The target is a bacterial DUF4258 domain-containing protein.

Target sequence: MVKIVWSDYIQYRATLRGFDLEQIEEILRFSAEKYYDSATSRLVVVGKHNNDLVLIPYEENPDLIMPVTIHVTTRQQVRFRLKTGRFVIYESYKNDLF

Starting antibody Fv, with each chain numbered sequentially: VH: QVQLQQSGPELVRPGASVKMSCKASGYIFTFGNMHWVKQRPGQALEWIGMINPRKGKETLNQKFRGKATLNVDKSSNTAYMQLSSLTSEDSAVYYCARLDGDDHYWGQGTTLTVSS VL: DIQMTQSPASLSASVGETVTITCRASENIGDSLTWYQQKQGKSPQLLVYNANNLGEGVPSRFSGSGSGTQFSLKINSLQPEDFGGYFCQHGLIAPFTFGGGTKLEVK

This is the structural model for those sequences.
Amino acid sequence: MVKIVWSDYIQYRATLRGFDLEQIEEILRFSAEKYYDSATSRLVVVGKHNNDLVLIPYEENPDLIMPVTIHVTTRQQVRFRLKTGRFVIYESYKNDLF
Amino acid sequence: QVQLQQSGPELVRPGASVKMSCKASGYIFTFGNMHWVKQRPGQALEWIGMINPRKGKETLNQKFRGKATLNVDKSSNTAYMQLSSLTSEDSAVYYCARLDGDDHYWGQGTTLTVSS
Amino acid sequence: DIQMTQSPASLSASVGETVTITCRASENIGDSLTWYQQKQGKSPQLLVYNANNLGEGVPSRFSGSGSGTQFSLKINSLQPEDFGGYFCQHGLIAPFTFGGGTKLEVK
């Protein structure tokens, strides 16, 4: 398994906002819904945290994944970002990251 | 803790070029874009452009094409901006910044004065 | 390019008052809007990101709202330290333009 690096910031934010680090880890490791965010040059993964849709910006290299933060989002906002080209399908961008 | 340390103030003559720097620490330099922003005294912020340090790809505001050139040196975690053909309109404070969600960090600014 | 129109350009208010600053995008930007505070002579500081999320350490008297093309920053019960400059910026697609700014002055 790729190593997940948990910064003090993401741990603090998860506690403050009531996010479960175990669910965040499951999304990071197993969600197939990944994008490149061209506005921030960061990767994002989308998944369900309890009843919420969440968006997790993260950084990666071949050895590690580092989540930056977590936000509640909506399917409409994700779809809008794809439509406008802000989000790009992860598979089509993958070679430019490594 | 993320820090962006910019180079010191510059006083230059019209027609010259200047190169200013932004040294990053406290994060992996290749993660995310470095933005550059102009602010003339008493005026609004202007987005100049950004550079993706992983591949060195710049994206410029069309207003600054031919004026600004963005570069990075990954070995020193430093971003650079060169301004060319300077005029008095280029006198401003210039910021480097990271701008991603709640992950916002600004340099302290570099003051450029173009005077004859 | 997406234009950001911010209003008012200046605003006078007293400590304890509630004020609202608005920002309009020329195109639908979803929730891709950031609000900054800038004290004279200082770098901008994050207040609100993604239209309605408070930055870390930002007092709860600040709030952002809106989506699409209309956005607002509200400051409840103004404090002396709240006077200064305020700017919006969109983050959808480059160029990431700023609003013209609002100068909030003590009455």

Every structure and every effect on binding described here is a computed prediction, not a measurement.

We begin with L:I29Y/L:I93D, and predicted affinity falls sharply. (H: and L: mark the antibody's heavy and light chains; unprefixed residues are the target's.) Originally, L:I29 in CDR-L1 grazes F80, while L:I93 in CDR-L3 rests against G85 and R86. The variant cannot be placed reliably on the target, so there are no new contacts to interpret, and we keep the starting sequence.

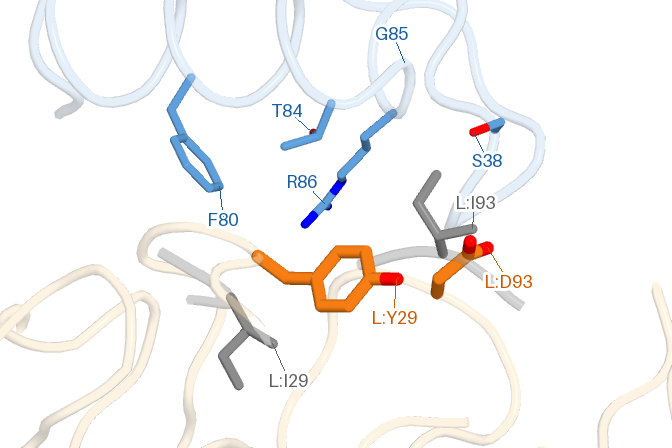
L:I29Y/L:I93D near F80, G85 and R86, with old side chains gray, new ones orange and target residues blue. Dashes in these pictures mark polar contacts in a single prediction; the text goes by what most predictions agree on, which may be fewer bonds.

H:G101D/L:I29N is predicted to be advantageous. In CDR-H3, a glycine with no stable contact becomes an aspartate that forms a salt bridge with R42, though it also approaches the negative D37. L:N29 only brushes F80, as isoleucine did. The charge pair is the likelier cause, and both changes enter the parent sequence.

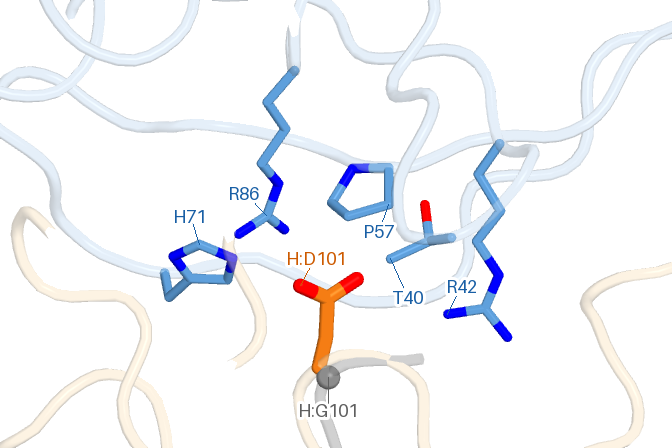
H:G101D with T40, R42, H71 and R86.

With H:D100K/L:G91A, predicted affinity falls. H:D100 in CDR-H3 lies against T40 and R42. Lysine reaches E59 and the S41 backbone, but brings positive charge beside R42, which may outweigh those gains. In CDR-L3, L:A91 preserves the backbone hydrogen bond to R86. The parent sequence stays.

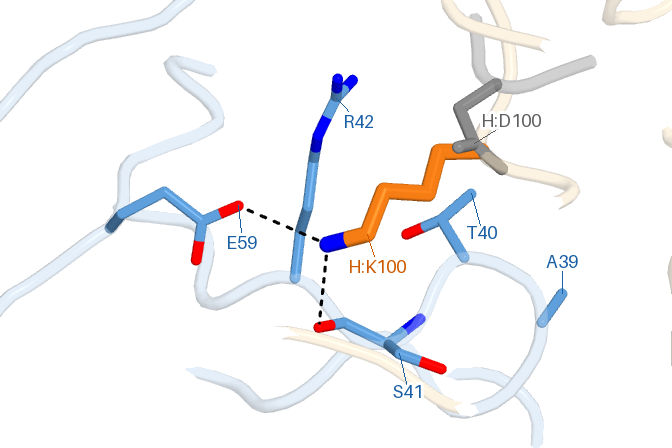
H:D100K with S41, R42 and E59.

H:D100L/L:G30A is predicted to be severely damaging. Leucine loses R42 and hardly reaches T40. In CDR-L1, alanine meets F80 more closely than glycine did, but neighbouring L:D31 loses its backbone hydrogen bond to Q77. Either loop could be responsible, and neither change is kept.

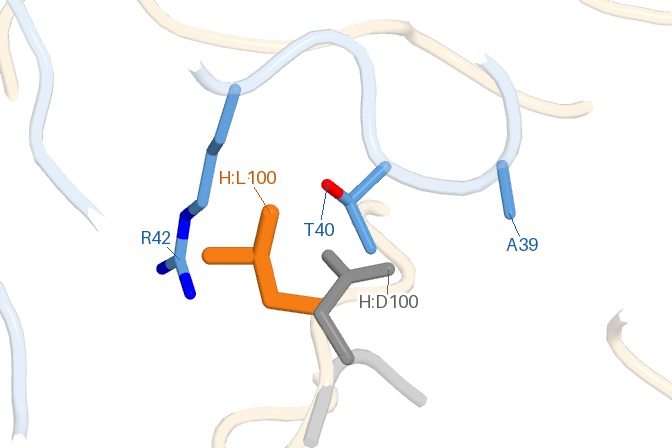
H:D100L with A39, T40 and R42.

For H:I28Y/H:N52D, predicted affinity rises. Isoleucine in CDR-H1 had no lasting partner, whereas the larger tyrosine reaches V68. In CDR-H2, aspartate settles against S41, which asparagine only skimmed. H:N33 also gains a backbone hydrogen bond with T40, and H:D101 picks up H71 and R81. The benefit may be spread across these contacts, and this becomes the parent sequence.

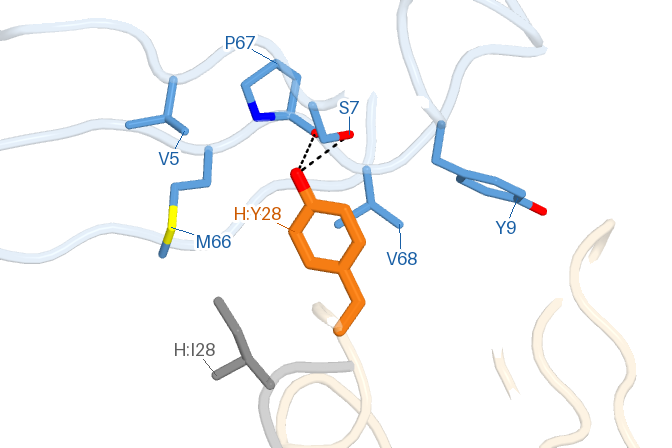
H:I28Y with M66, P67 and V68.

H:D103N/L:F96Y is predicted to be damaging. In CDR-H3, asparagine keeps the hydrogen bond to Y9 but, being neutral, gives up the salt bridges to R13 and R42. In CDR-L3, tyrosine covers A39 as phenylalanine did. The lost charge is the more visible explanation, and we discard the pair.

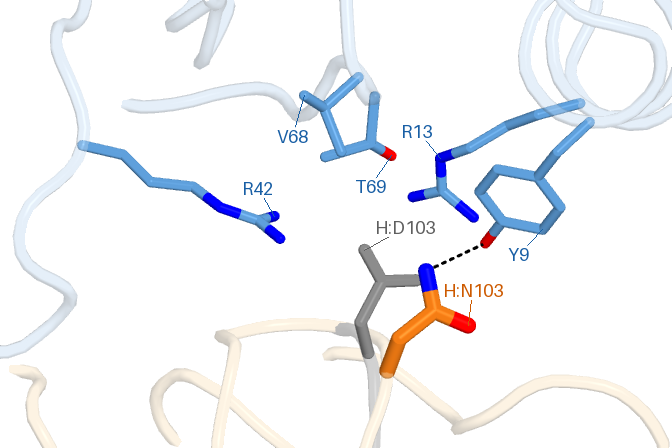
H:D103N with Y9, R13 and R42.

Next is H:Y28R/L:G30Y, where predicted affinity drops steeply. Arginine leaves V68 for a salt bridge with E59, and H:F31 shifts away from M66. L:Y30 presses against F80 while L:N28 loses it. Both replacements of L:G30 have now accompanied large losses, perhaps because the loop needs glycine's flexibility. We keep the parent sequence.

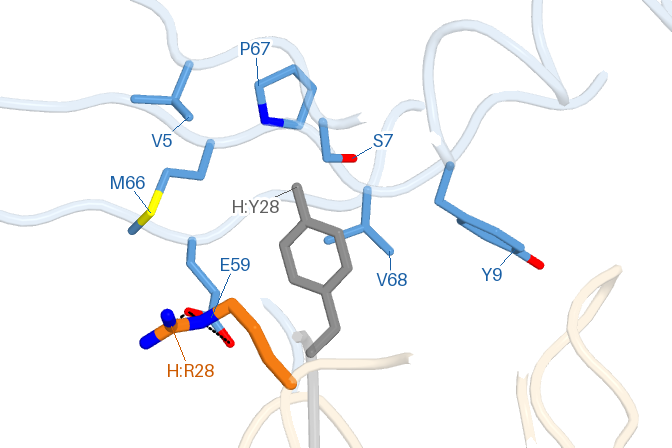
H:Y28R with E59, M66 and V68.

H:F31E/L:Y49R is predicted to be strongly damaging. In CDR-H1, glutamate loses the ring's contact with M66 and stays beside the acidic E59. In the light framework, arginine abandons H71 and approaches R13 and R17. Each change thus puts like charges together, a plausible reason for the loss, and both are dropped.

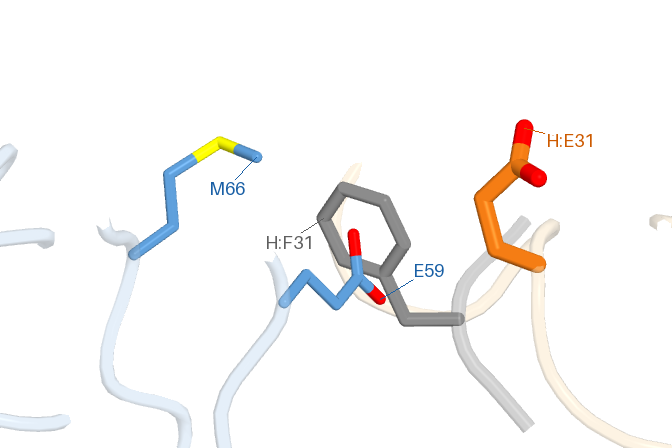
H:F31E with E59 and M66.

H:Y28I/H:R54K is predicted to be tolerated. Isoleucine trades V68 for M66, and lysine in CDR-H2 maintains the salt bridge to E59. Tyrosine therefore seems dispensable at H:28, at least alongside this lysine. With no gain, the parent sequence stands.

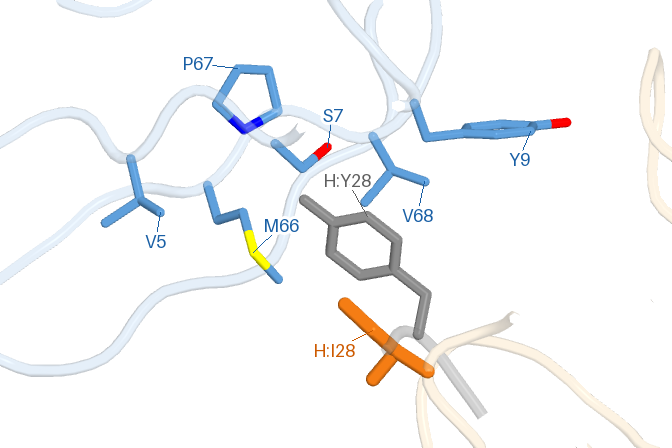
H:Y28I with M66, P67 and V68.

Predicted affinity falls with H:F31Q/L:S32K. Glutamine retains E59 and gains a backbone hydrogen bond to R42, but loses M66. In CDR-L1, a serine at the edge of R81 and R86 becomes a lysine that probably repels them. Neither change goes forward.

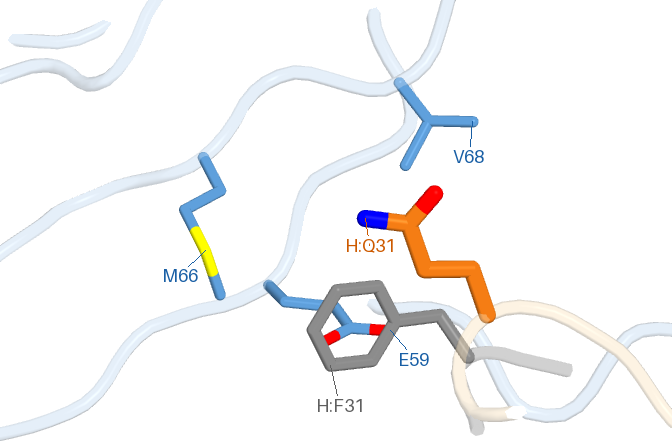
H:F31Q with E59, M66 and V68.

The conservative pair H:D100E/L:I93V is predicted to be damaging. Glutamate reproduces the contacts aspartate makes in this parent sequence, including a salt bridge to R42, while the shorter valine no longer reaches R86. H:D102 also slips off T69. Side-chain length may matter at either site, and we leave both as they were.

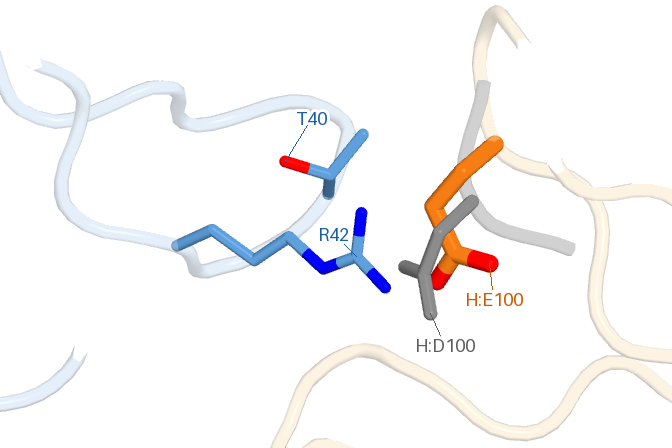
H:D100E with T40 and R42.

H:Y27R/H:K55M leaves predicted affinity essentially unchanged. In CDR-H1, arginine just reaches M66, where tyrosine had no stable contact. In CDR-H2, methionine gives up a marginal contact with L97. Both positions appear peripheral here, and the parent sequence is retained.

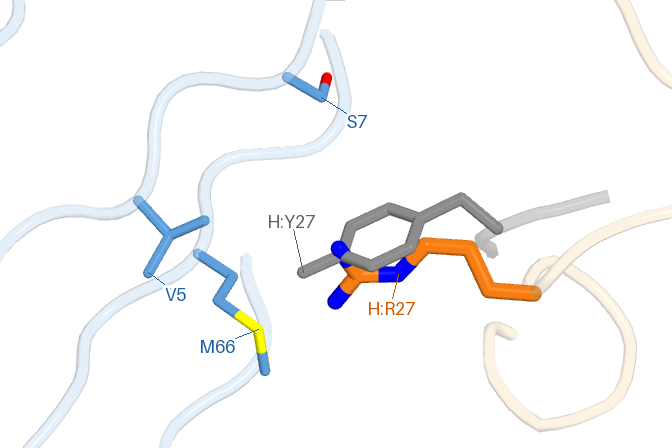
H:Y27R with V5, S7 and M66.

For H:F31L/H:D101G, the prediction is a fall in affinity. Leucine still meets E59 and M66. Glycine, however, removes the contact with H71 and the salt bridges H:D101 now makes with R81 and R86, and its CDR-H3 neighbours lose contacts too. That points toward H:101 without clearing the leucine, and we keep neither.

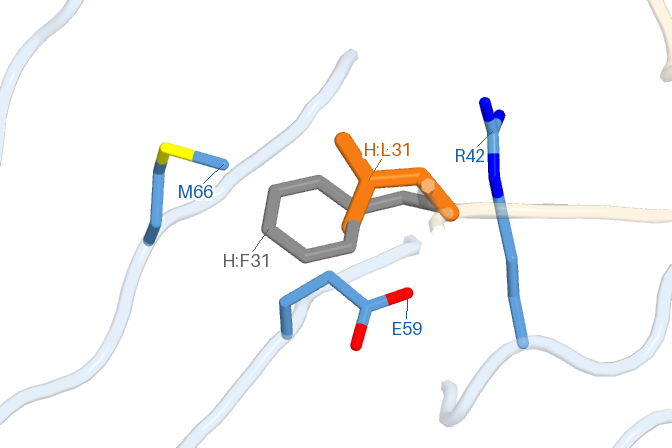
H:F31L with R42, E59 and M66.

L:L92I/L:F96Q, both in CDR-L3, is predicted to be highly damaging. Isoleucine keeps leucine's contacts with F80, T84 and R86, but glutamine loses A39. Removing the ring from this small nonpolar contact is a likely cost, although tyrosine also appeared in a losing variant, so a ring alone may not suffice. The parent sequence stays.

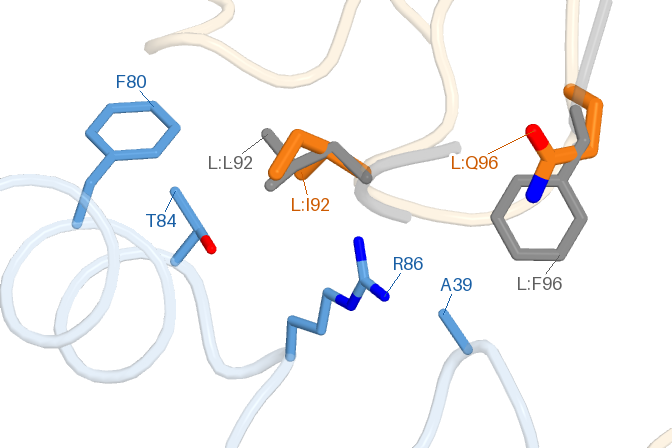
L:L92I/L:F96Q with A39, F80, T84 and R86.

Predicted affinity falls a long way with H:D52L/H:D100E. Leucine draws back from S41, and glutamate keeps its salt bridge but no longer lies closely along R42. H:N33 loses hydrogen bonds to the backbone of A39 and T40. This is a larger loss than the earlier variant containing H:D100E, suggesting that H:52 suits a small polar residue. Both changes are set aside.

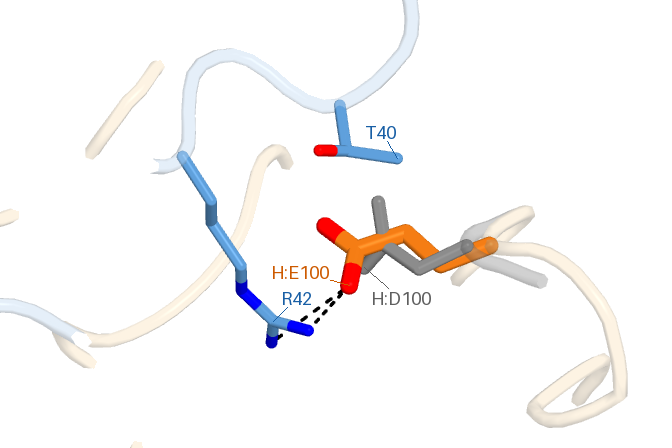
H:D100E with T40 and R42.

H:G32T/H:D101Q is predicted to be very damaging. Glutamine hydrogen-bonds to H71 but forfeits the salt bridges to R81 and R86. In CDR-H1, glycine skirted T40, S41 and R42; threonine grazes only R42, and adjacent H:N33 loses its backbone bond with T40. Lost charge pairing with little added surface, or a disturbed CDR-H1, could explain this. We keep the parent sequence.

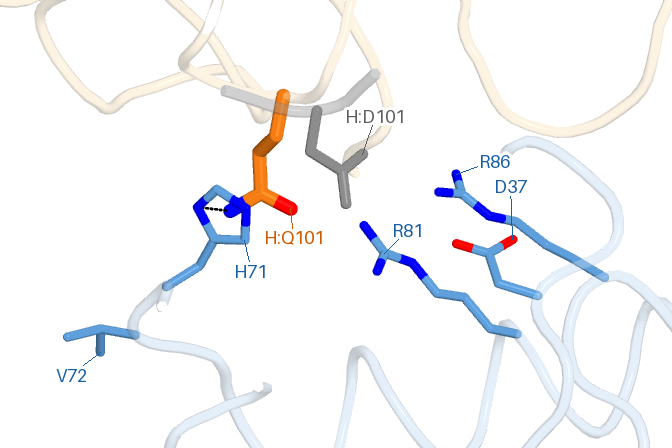
H:D101Q with D37, H71, R81 and R86.

H:D101W/L:Y49D is predicted to be advantageous. Tryptophan also forfeits the salt bridges, but lies against T40, L55, P57, H71 and F87, and hydrogen-bonds to D37, whose charge opposed the aspartate. It probably succeeds by burying nonpolar surface that glycine and glutamine could not. H:D102 gains hydrogen bonds to Y9 and H71. L:D49 loses H71 and finds no stable partner, though its charge may suit the nearby arginines. Both changes are kept, their separate contributions unknown.

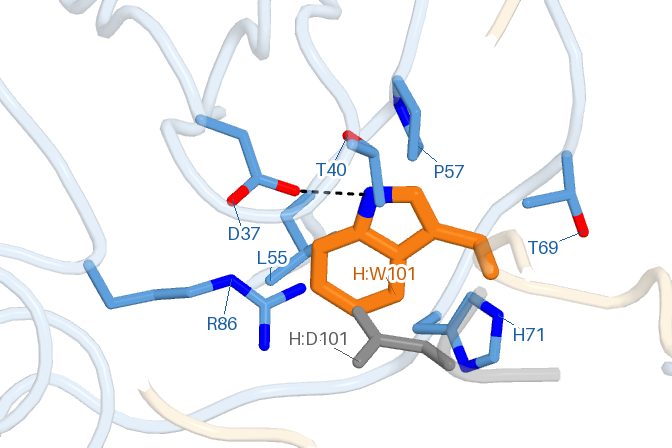
H:D101W with D37, T40, L55, P57 and H71.

That variant is the best overall. It carries H:I28Y/H:N52D/H:G101W/L:I29N/L:Y49D, its modelled interface is confident, and its predicted affinity is far above that of the start.

Final sequence: VH: QVQLQQSGPELVRPGASVKMSCKASGYYFTFGNMHWVKQRPGQALEWIGMIDPRKGKETLNQKFRGKATLNVDKSSNTAYMQLSSLTSEDSAVYYCARLDWDDHYWGQGTTLTVSS VL: DIQMTQSPASLSASVGETVTITCRASENNGDSLTWYQQKQGKSPQLLVDNANNLGEGVPSRFSGSGSGTQFSLKINSLQPEDFGGYFCQHGLIAPFTFGGGTKLEVK

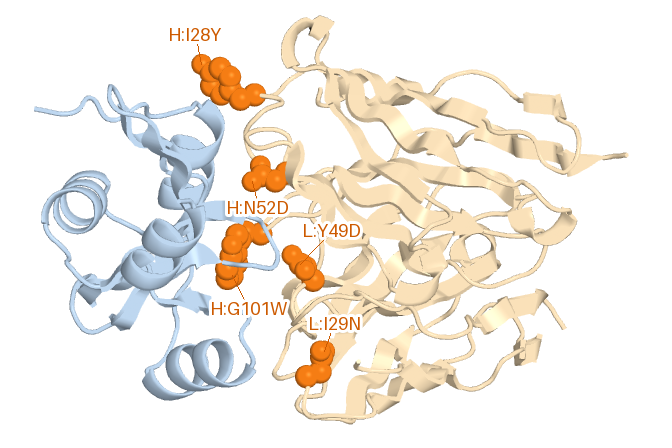
The final complex, with the target pale blue, the binder pale orange and side chains that differ from the start as orange spheres.

So what does this target want? Changes always came in pairs, so preferences at single positions remain inferences. The predictions favor a large aromatic hydrogen-bond donor at H:101, covering L55, P57 and F87 while reaching D37. Around it they favor aspartates: H:D100 against R42, H:D102 bonding to Y9, T69 and H71, and H:D103, although that residue shows no direct contact in the final model. Small polar residues, H:N33 and H:D52, suit the stretch from A39 to S41, while H:F31 covers M66 and a positive residue at H:54 pairs with E59.

On the light chain, the predictions favor keeping L:L92 and L:I93 against the surface running from F80 to R86, L:F96 over A39, and the acidic L:D31 opposite R81. They disfavor positive charge facing the target's arginines at H:100, L:32 and L:49, an acid at H:31 beside E59, and replacement of the glycines at H:32 and L:30. Even the near matches tried at H:100 and in CDR-L3 came with predicted losses, so the more promising places for variation are H:27 and H:55, at the rim.